# Shaping a minibinder for a NADAR domain protein

The target is a NADAR domain-containing protein from Metakinetoplastina. Its site combines hydrophobic and charged helical surfaces with neighbouring loops.

Target sequence: MSKGVVRFHDSREKPYGVFSPLSPHPVTIHHTQFPSLHHYFLTERFGGLPDAAPFQSAASVWELDRLVRVAEREGRQRGDWDRLKVDVMLLGNYMKFKQNENAREILMNTGTRLIVDHTEEDDFWGDAGDGTGHNLLGVILMAVRDRLHREASARARARA

The starting binder has 64 residues: MSKEEKKELLKDLQKNVKKNGFVFIPKTPEDKKIAKEKLKFFAKLFKGQELFKDVDYDEVEKEL

Predicted starting complex, target first:
């Protein structure tokens, strides 16, 4: 029985920084590769995969922040983004951990522990620092963990 | 990713919201207020989803 809580936020933390969308784990969605989940997420926020090149090619968080500010000033956020962002984060995390074995192993080694995006700066994706936030990124990670466990079990039974 | 695979992944998310959406055990009146607000958030997030359409939120609030 797991008794601990896994807390993460900054992508540079070890070992759980890999849970941050900013971690440098490439993700491929519909044949388009992104340097991190965060690049993919912003691409979907501001126009979707046909317009991936600006965000896909950004080499730093500073450049991503600049592109976001420009896109916001130009009114380019998708009108349905508030509805879609959870689906994008869910599917993005599924593909990230499916495609990156070392990150997947770290996720699987959390067992059945609660996973919390521990930050005072975010109450939607994170816990607001004190558990009052919705921790939706943490809940997504636990859902991906469960899904990948079932997929691994199904493959093992098919080979038996 | 197929439409059916996406649907199953969404079911995994909904299951985890039900099980793990509360990262603390509410003990004080303030804790219980926070838990109720989180329940409302998740109910709104999944409004129209089959798995949550039959949940009696008034009954759940009594348990918190």
């Amino acid at each position: 029985m797991s008794k601990g809580v896994v807390r993460f936020h900054d992508s540079r933390e070890k070992p759980y920084g890999v849970f941050s969308p900013l971690s440098p784990h490439p993700v491929t969605i519909h044949h388009t590769q992104f340097p991190s989940l965060h690049h993919y997420f912003l691409t979907e926020r501001f126009g979707g995969l046909p317009d991936a090149a600006p965000f896909q090619s950004a080499a730093s968080v500073w450049e991503l922040d600049r592109l976001v500010r420009v896109a916001e000033r130009e009114g380019r956020q998708r009108g349905d983004w508030d509805r879609l962002k959870v689906d994008v984060m869910l599917l993005g995390n599924y593909m990230k951990f499916k495609q990156n074995e070392n990150a997947r192993e770290i996720l699987m080694n959390t067992g059945t522990r609660l996973i919390v995006d521990h930050t005072e700066e975010d109450d939607f994706w994170g816990d607001a620092g004190d558990g009052t936030g919705h921790n939706l990124l943490g809940v997504i990670l636990m859902a991906v963990r469960d899904r990948l466990h079932r997929e691994a079990s199904a493959r093992a039974r098919a080979r038996a | 990713m197929s439409k059916e695979e996406k649907k199953e992944l969404l079911k995994d998310l909904q299951k985890n919201v039900k099980k793990n959406g509360f990262v603390f055990i509410p003990k004080t009146p303030e804790d219980k207020k926070i838990a109720k607000e989180k329940l409302k958030f998740f109910a709104k997030l999944f409004k129209g989803q089959e798995l949550f359409k039959d949940v009696d939120y008034d009954e759940v609030e009594k348990e918190l």

All structures and outcomes here are computational predictions, not assay results. Each step makes substitutions in the best design so far and is compared with it.

## The faces of the binder's two helices

How does Leu13→Met with Leu45→Tyr compare in affinity?

Prediction: It falls short, with no reliable pose. Leu13 in helix 1 rests against the target's Leu90, Val139, Ile140 and Ala143, and Leu45 in helix 2 against its Leu136. Flexible methionine or bulky tyrosine may fit these hydrophobic surfaces less well.

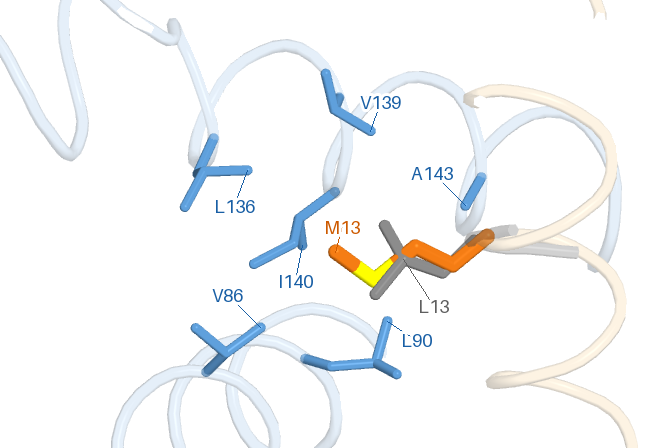
Leu13→Met near the target's Leu90, Val139, Ile140 and Ala143, with the old side chain gray, the new one orange and target residues blue. These views use one predicted model apiece and draw its polar contacts as dashes; the description keeps to bonds found in a majority of the models.

Could Lys6→Glu with Phe41→Glu boost binding?

Prediction: No, binding likely weakens, and the binder's placement is uncertain. Lys6 has no lasting target contact, but Phe41 lies against the target's Phe124 and His134. A carboxylate is probably a poor replacement for that ring.

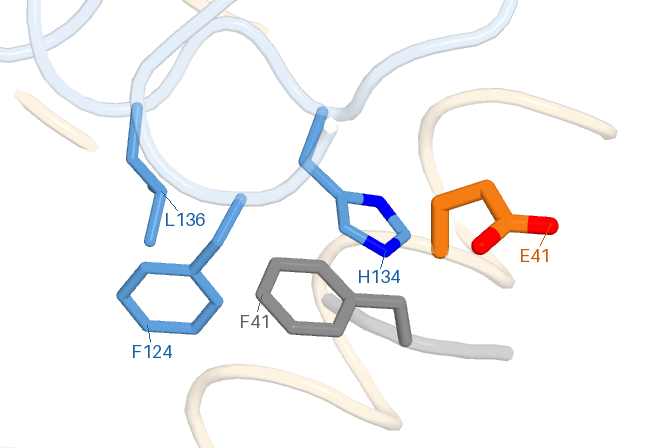
Phe41→Glu near the target's Phe124, His134 and Leu136.

Do Leu9→Tyr, Glu37→Arg and Leu45→Ser make the binder less sticky?

Prediction: Yes, less sticky, and no clear pose emerges. Leu9 meets the target's Leu90, Tyr94 and Arg147, while Glu37 holds no steady contact. Tyrosine may crowd position 9, and serine offers little to cover the target's Leu136.

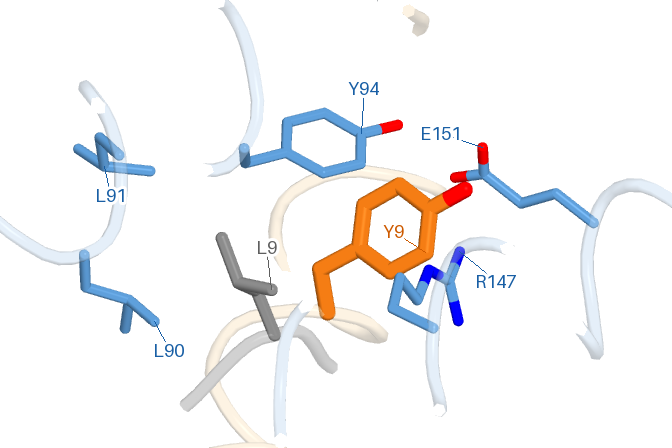
Leu9→Tyr, overlaid on the earlier pose, near the target's Leu90, Tyr94 and Arg147.

How does affinity fare with Lys38→Thr, Phe41→Arg and Phe42→Glu?

Prediction: It drops, and the pose is doubtful. Lys38 hydrogen-bonds to the target backbone at Gly131 and Gly133, probably beyond threonine's reach. Charges also replace both rings that cover the target's Phe124, His134 and Leu136.

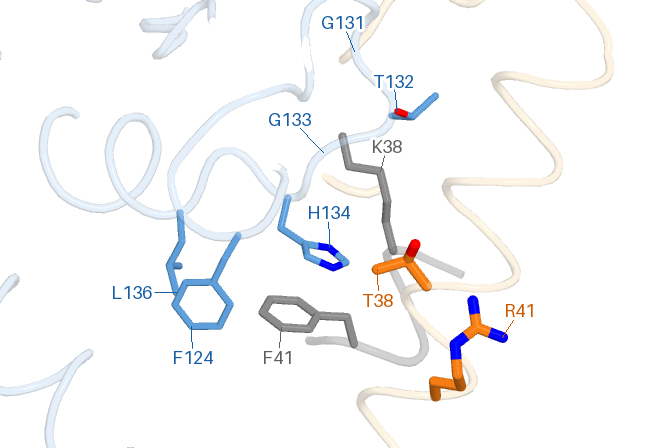
Phe41→Arg and Lys38→Thr, overlaid on the earlier pose, near the target's Phe124, Gly131, Gly133 and His134.

Could Asp12→Glu with Asn16→Asp strengthen binding?

Prediction: No, it likely reduces binding, leaving no dependable pose. In helix 1, Asp12 forms a salt bridge with the target's Arg150, and Asn16 hydrogen-bonds to its Asp146. Glutamate keeps the charge, but Asp16 loses the amide donor and may repel Asp146.

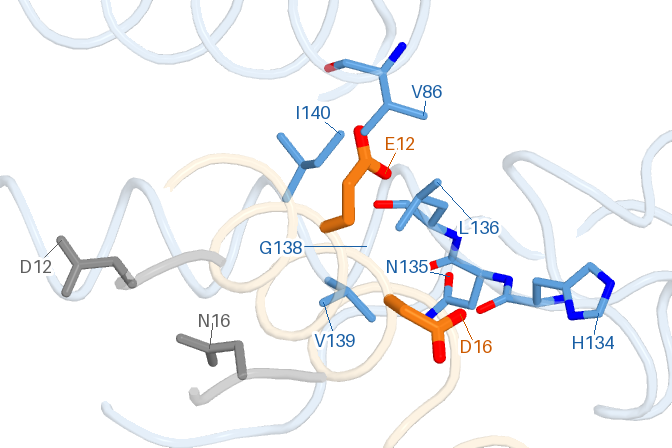
Asn16→Asp and Asp12→Glu, overlaid on the earlier pose, with the target's His134, Asn135 and Val139.

Is the binder less sticky with Lys38→Arg and Phe42→Ser?

Prediction: Yes, and its position is unresolved. Arginine could still donate hydrogen bonds to the target's glycine backbones, though with different geometry. Serine cannot replace Phe42's broad contact with the target's Leu136, which may matter more.

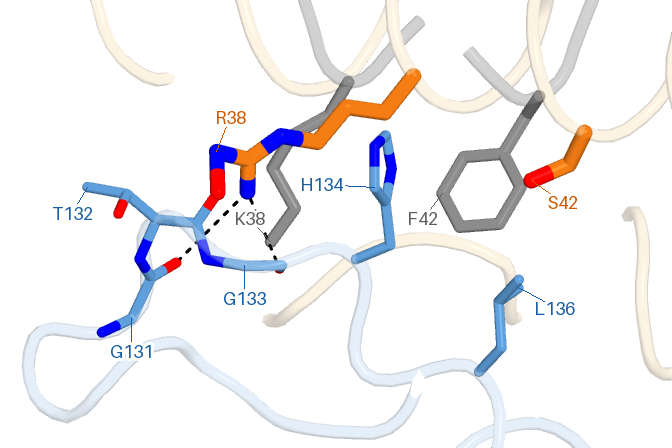
Lys38→Arg and Phe42→Ser near the target's Gly131, Gly133 and Leu136.

How does Phe41→Tyr with Phe42→Trp compare?

Prediction: It binds less well, without a trustworthy pose. Both positions stay aromatic, so a ring alone seems insufficient. The added bulk or polar groups may not suit the target's Phe124, His134 and Leu136.

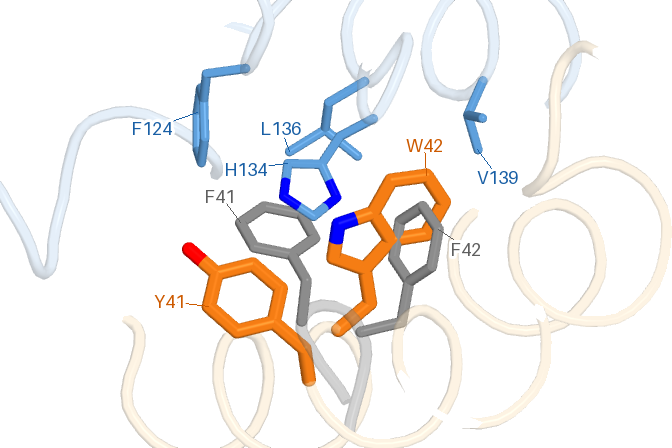
Phe42→Trp and Phe41→Tyr near the target's Phe124, His134 and Leu136.

## The interface rim and the end of helix 1

Could Gln14→Leu with Ile34→Lys boost binding?

Prediction: Yes, greatly, and both substitutions are carried forward. Position 14 has no steady target contact before or after, and Lys34 gives up Ile34's contact with the target's Thr132. Elsewhere, the binder's Lys19 gains a hydrogen bond to the target's Thr112 backbone, while Met1 and Leu9 leave its Tyr94. The contacts do not readily explain so large a gain.

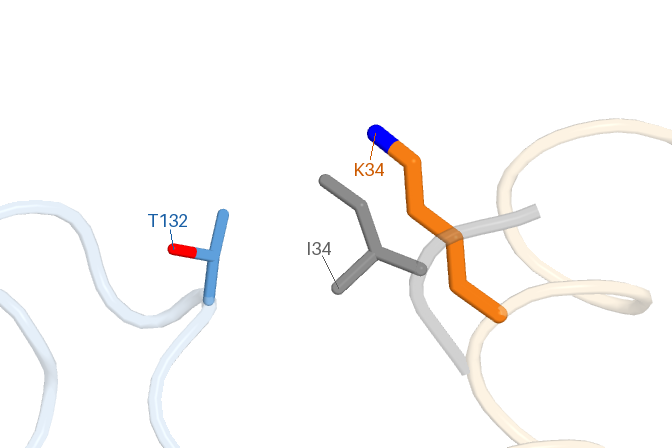
Ile34→Lys beside the target's Thr132.

Do Asp12→Glu, Val17→Leu and Lys19→Glu make the binder less sticky?

Prediction: Yes, far less. Glu12 keeps the salt bridge to the target's Arg150 but now presses against its like-charged Asp146. Leu17, like valine, only grazes the target's Val139. Glu19 loses the Thr112 bond, and the binder's Asn20 loses its bonds to the target's His134 and Asn135. These polar changes may together account for the drop.

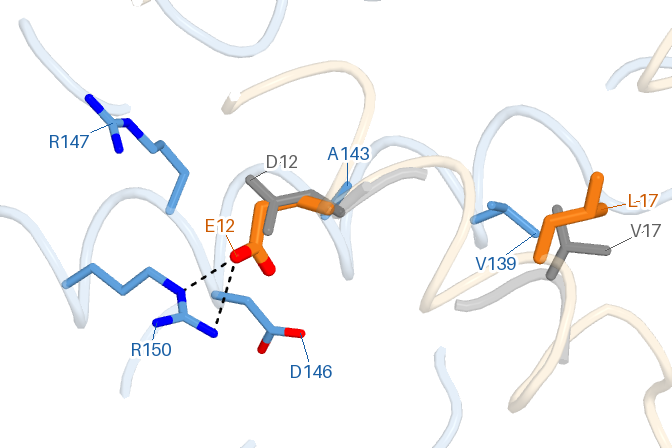
Asp12→Glu and Val17→Leu near the target's Val139, Asp146 and Arg150.

What happens to affinity with Asn16→Asp, Val17→Leu and Gln49→Lys?

Prediction: It falls far short, with no settled pose. Gln49, in a binder loop, hydrogen-bonds to the target backbone at Asp82, Val86 and Asp87. Its amide can both donate and accept, whereas lysine only donates. Asp16 may again repel the target's Asp146.

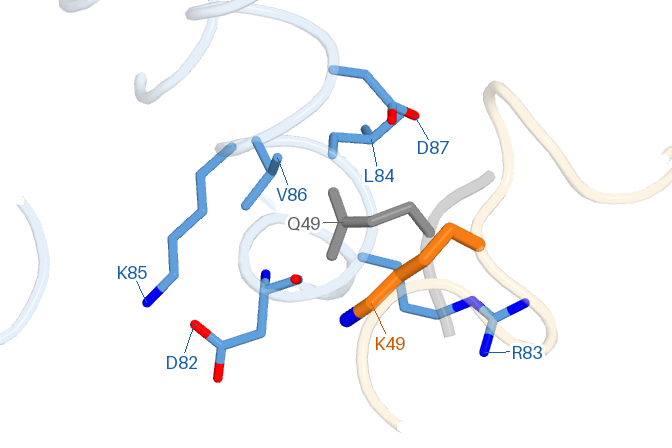
Gln49→Lys, overlaid on the earlier pose, beside target residues Asp82 to Asp87.

Could Val17→Tyr, Asn20→Thr and Phe24→Ile boost binding?

Prediction: Yes, strongly, and all three are kept. Where valine hardly reaches the target's Val139, Tyr17 covers His134, Leu136 and Val139 and hydrogen-bonds to His134. Thr20 keeps the bond to the target's Asn135 but drops the one to the His134 backbone. Position 24 makes no steady contact either way. Tyrosine's reach plausibly helps, even as the binder's Phe42 and Phe46 leave Leu136.

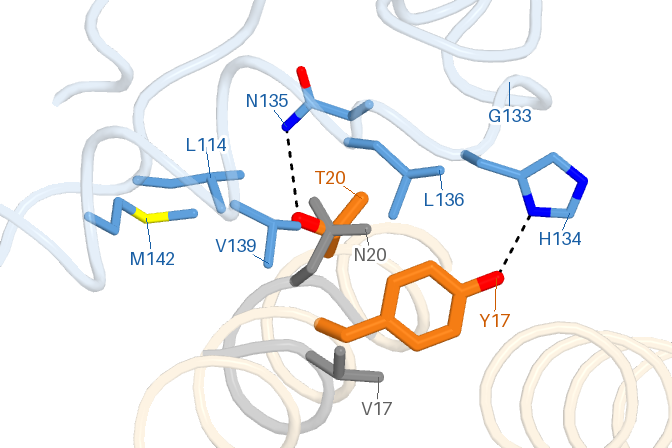
Asn20→Thr and Val17→Tyr near the target's His134, Asn135, Leu136 and Val139.

Is the binder less sticky with Tyr17→Leu and Ile24→Tyr?

Prediction: Yes, much less. Leu17 loses the hydrogen bond and merely brushes the target's Val139, while Tyr24 finds no steady partner. The binder's Phe42 and Phe46 return to the target's Leu136 without making up the loss. This supports a role for Tyr17, though it is not changed alone.

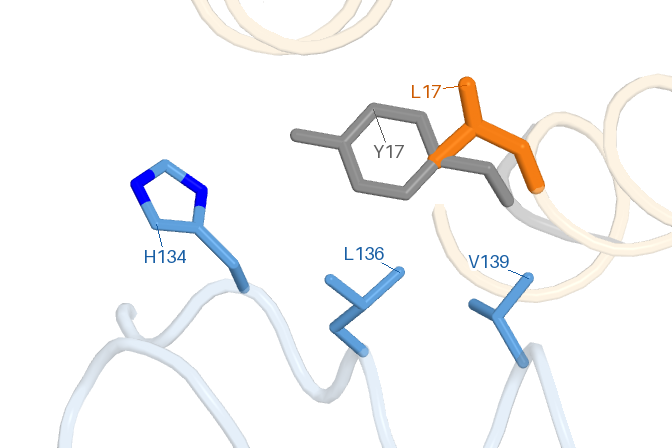
Tyr17→Leu near the target's His134, Leu136 and Val139.

How does Leu10→Phe with Thr20→Asn compare?

Prediction: It binds more weakly. Position 10 stays without steady target contact. Asn20 keeps the bond to the target's Asn135 and adds one to its His134 backbone. Asn20 also touches the target's Val139, which the binder's Leu13 leaves. These contacts do not clearly explain the decline.

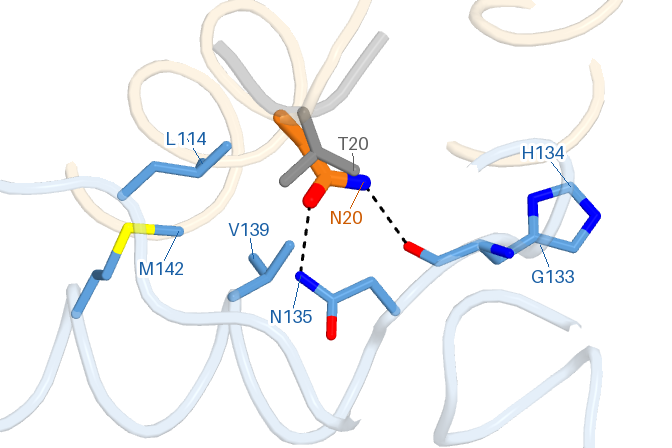
Thr20→Asn near the target's His134, Asn135 and Val139.

## Polar contacts in helix 1 and the binder's loop

Could Thr20→Asn with Gln49→Tyr improve binding?

Prediction: No, binding likely falls sharply, and no credible pose remains. Asn20 is compatible with a bound pose in earlier designs, so suspicion falls on Tyr49. Its ring probably cannot reproduce glutamine's bonds to the target backbone.

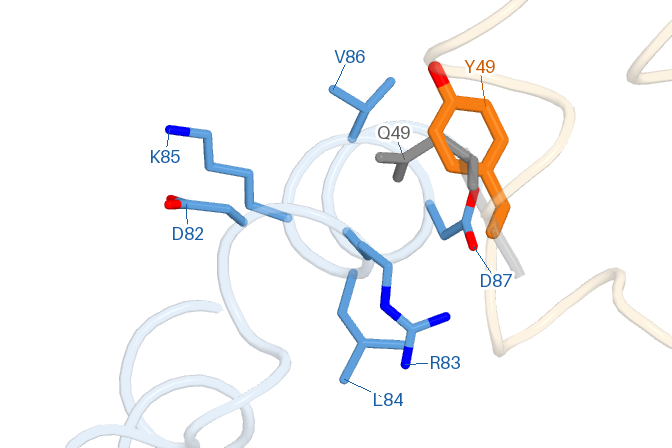
Gln49→Tyr beside target residues Asp82 to Asp87.

Do Asn16→Asp, Tyr17→Leu and Thr20→Asn make the binder less sticky?

Prediction: Yes, far less, with its placement in doubt. The original residues hydrogen-bond to the target's Asp146, His134 and Asn135, respectively. Aspartate and leucine probably forfeit the first two bonds.

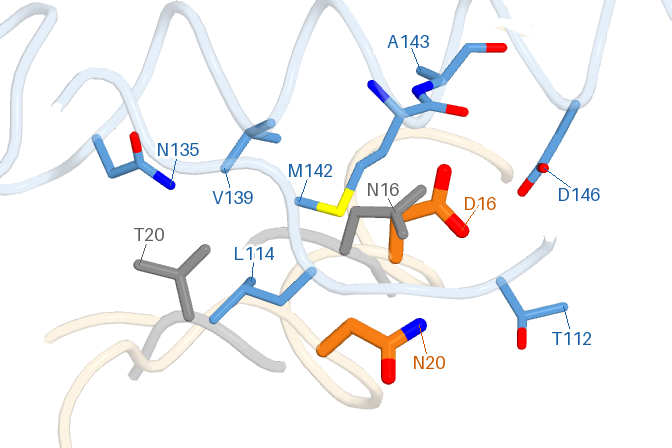
Asn16→Asp and Thr20→Asn, overlaid on the earlier pose, near the target's Asn135, Met142 and Asp146.

How does affinity compare with just Asn16→Asp and Thr20→Asn?

Prediction: It falls far short, again without a reliable pose, so retaining Tyr17 is no rescue. Every Asp16 variant loses its pose, consistent with repulsion from the target's Asp146, although that substitution never appears alone.

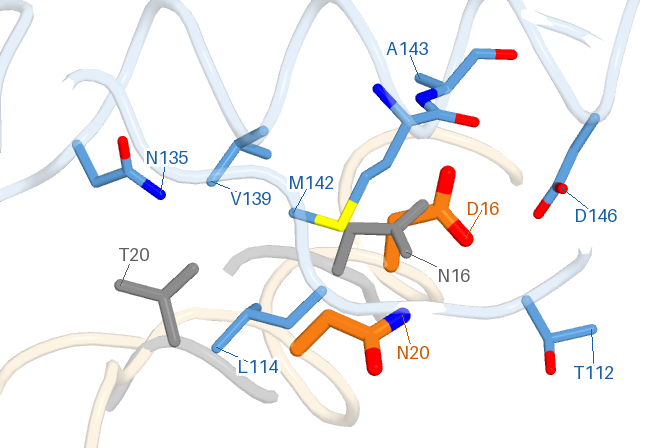
Asn16→Asp and Thr20→Asn, overlaid on the earlier pose, with the target's Asn135, Ala143 and Asp146.

Could Lys19→Arg, Glu50→Pro and Leu51→His boost binding?

Prediction: No, they likely reduce it. Arg19 bonds to the target's Thr112 backbone and touches Leu114, but remains near the like-charged Arg145. Pro50, lacking a charge and a backbone NH, loses Glu50's salt bridge to the target's Arg83 and its backbone bonds with Arg83 and Asp87. His51 keeps a backbone bond to Asp87 but loses leucine's packing there. The loop's losses probably outweigh the gains.

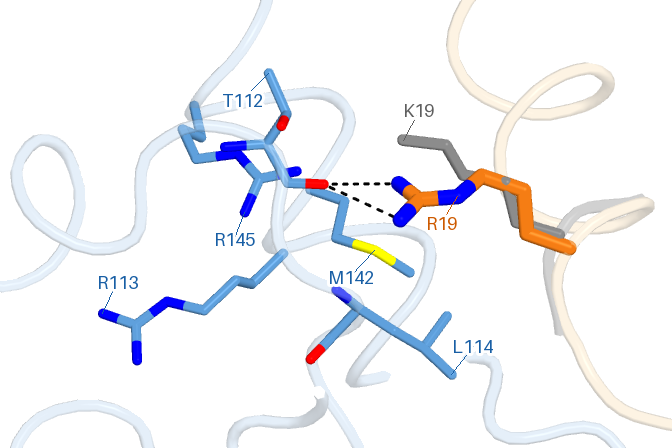
Lys19→Arg near the target's Thr112, Leu114 and Arg145.

## The whole interface

The best design overall carries Gln14→Leu, Val17→Tyr, Asn20→Thr, Phe24→Ile and Ile34→Lys. It is predicted to bind far better than the start, with a confidently modelled interface.

Final sequence: MSKEEKKELLKDLLKNYKKTGFVIIPKTPEDKKKAKEKLKFFAKLFKGQELFKDVDYDEVEKEL

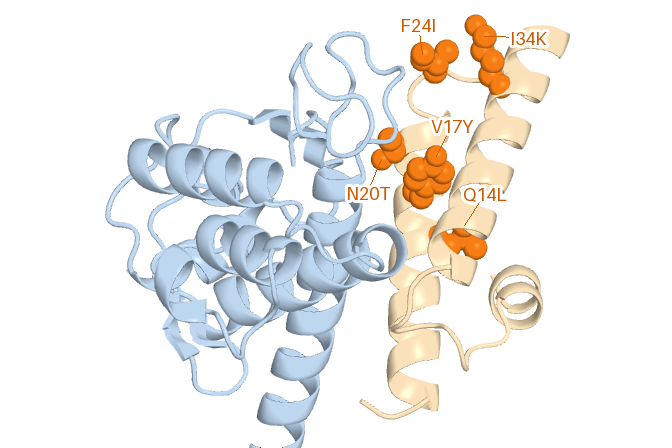
The final complex, with the target pale blue, the binder pale orange and side chains that differ from the start as orange spheres.

Since substitutions come in groups, individual roles remain inferences. The predictions favor leucines at binder positions 9, 13 and 45 and phenylalanine at 41, covering the target's hydrophobic surface from Val86 and Leu90 to Phe124, Leu136 and Ile140. They favor Tyr17, which both packs and hydrogen-bonds at the target's His134.

Around this core, they favor Asp12 facing the target's Arg150, neutral Asn16 facing Asp146, Thr20 at Asn135 and Lys38 reaching the backbone near Gly133. In the binder's loop, Gln49 and Glu50 suit the target's Asp82 to Asp87 stretch.

They argue against aspartate at binder position 16, leucine at 17, lysine or tyrosine at 49, proline at 50, and charged, small polar or bulkier replacements on the hydrophobic face of helix 2.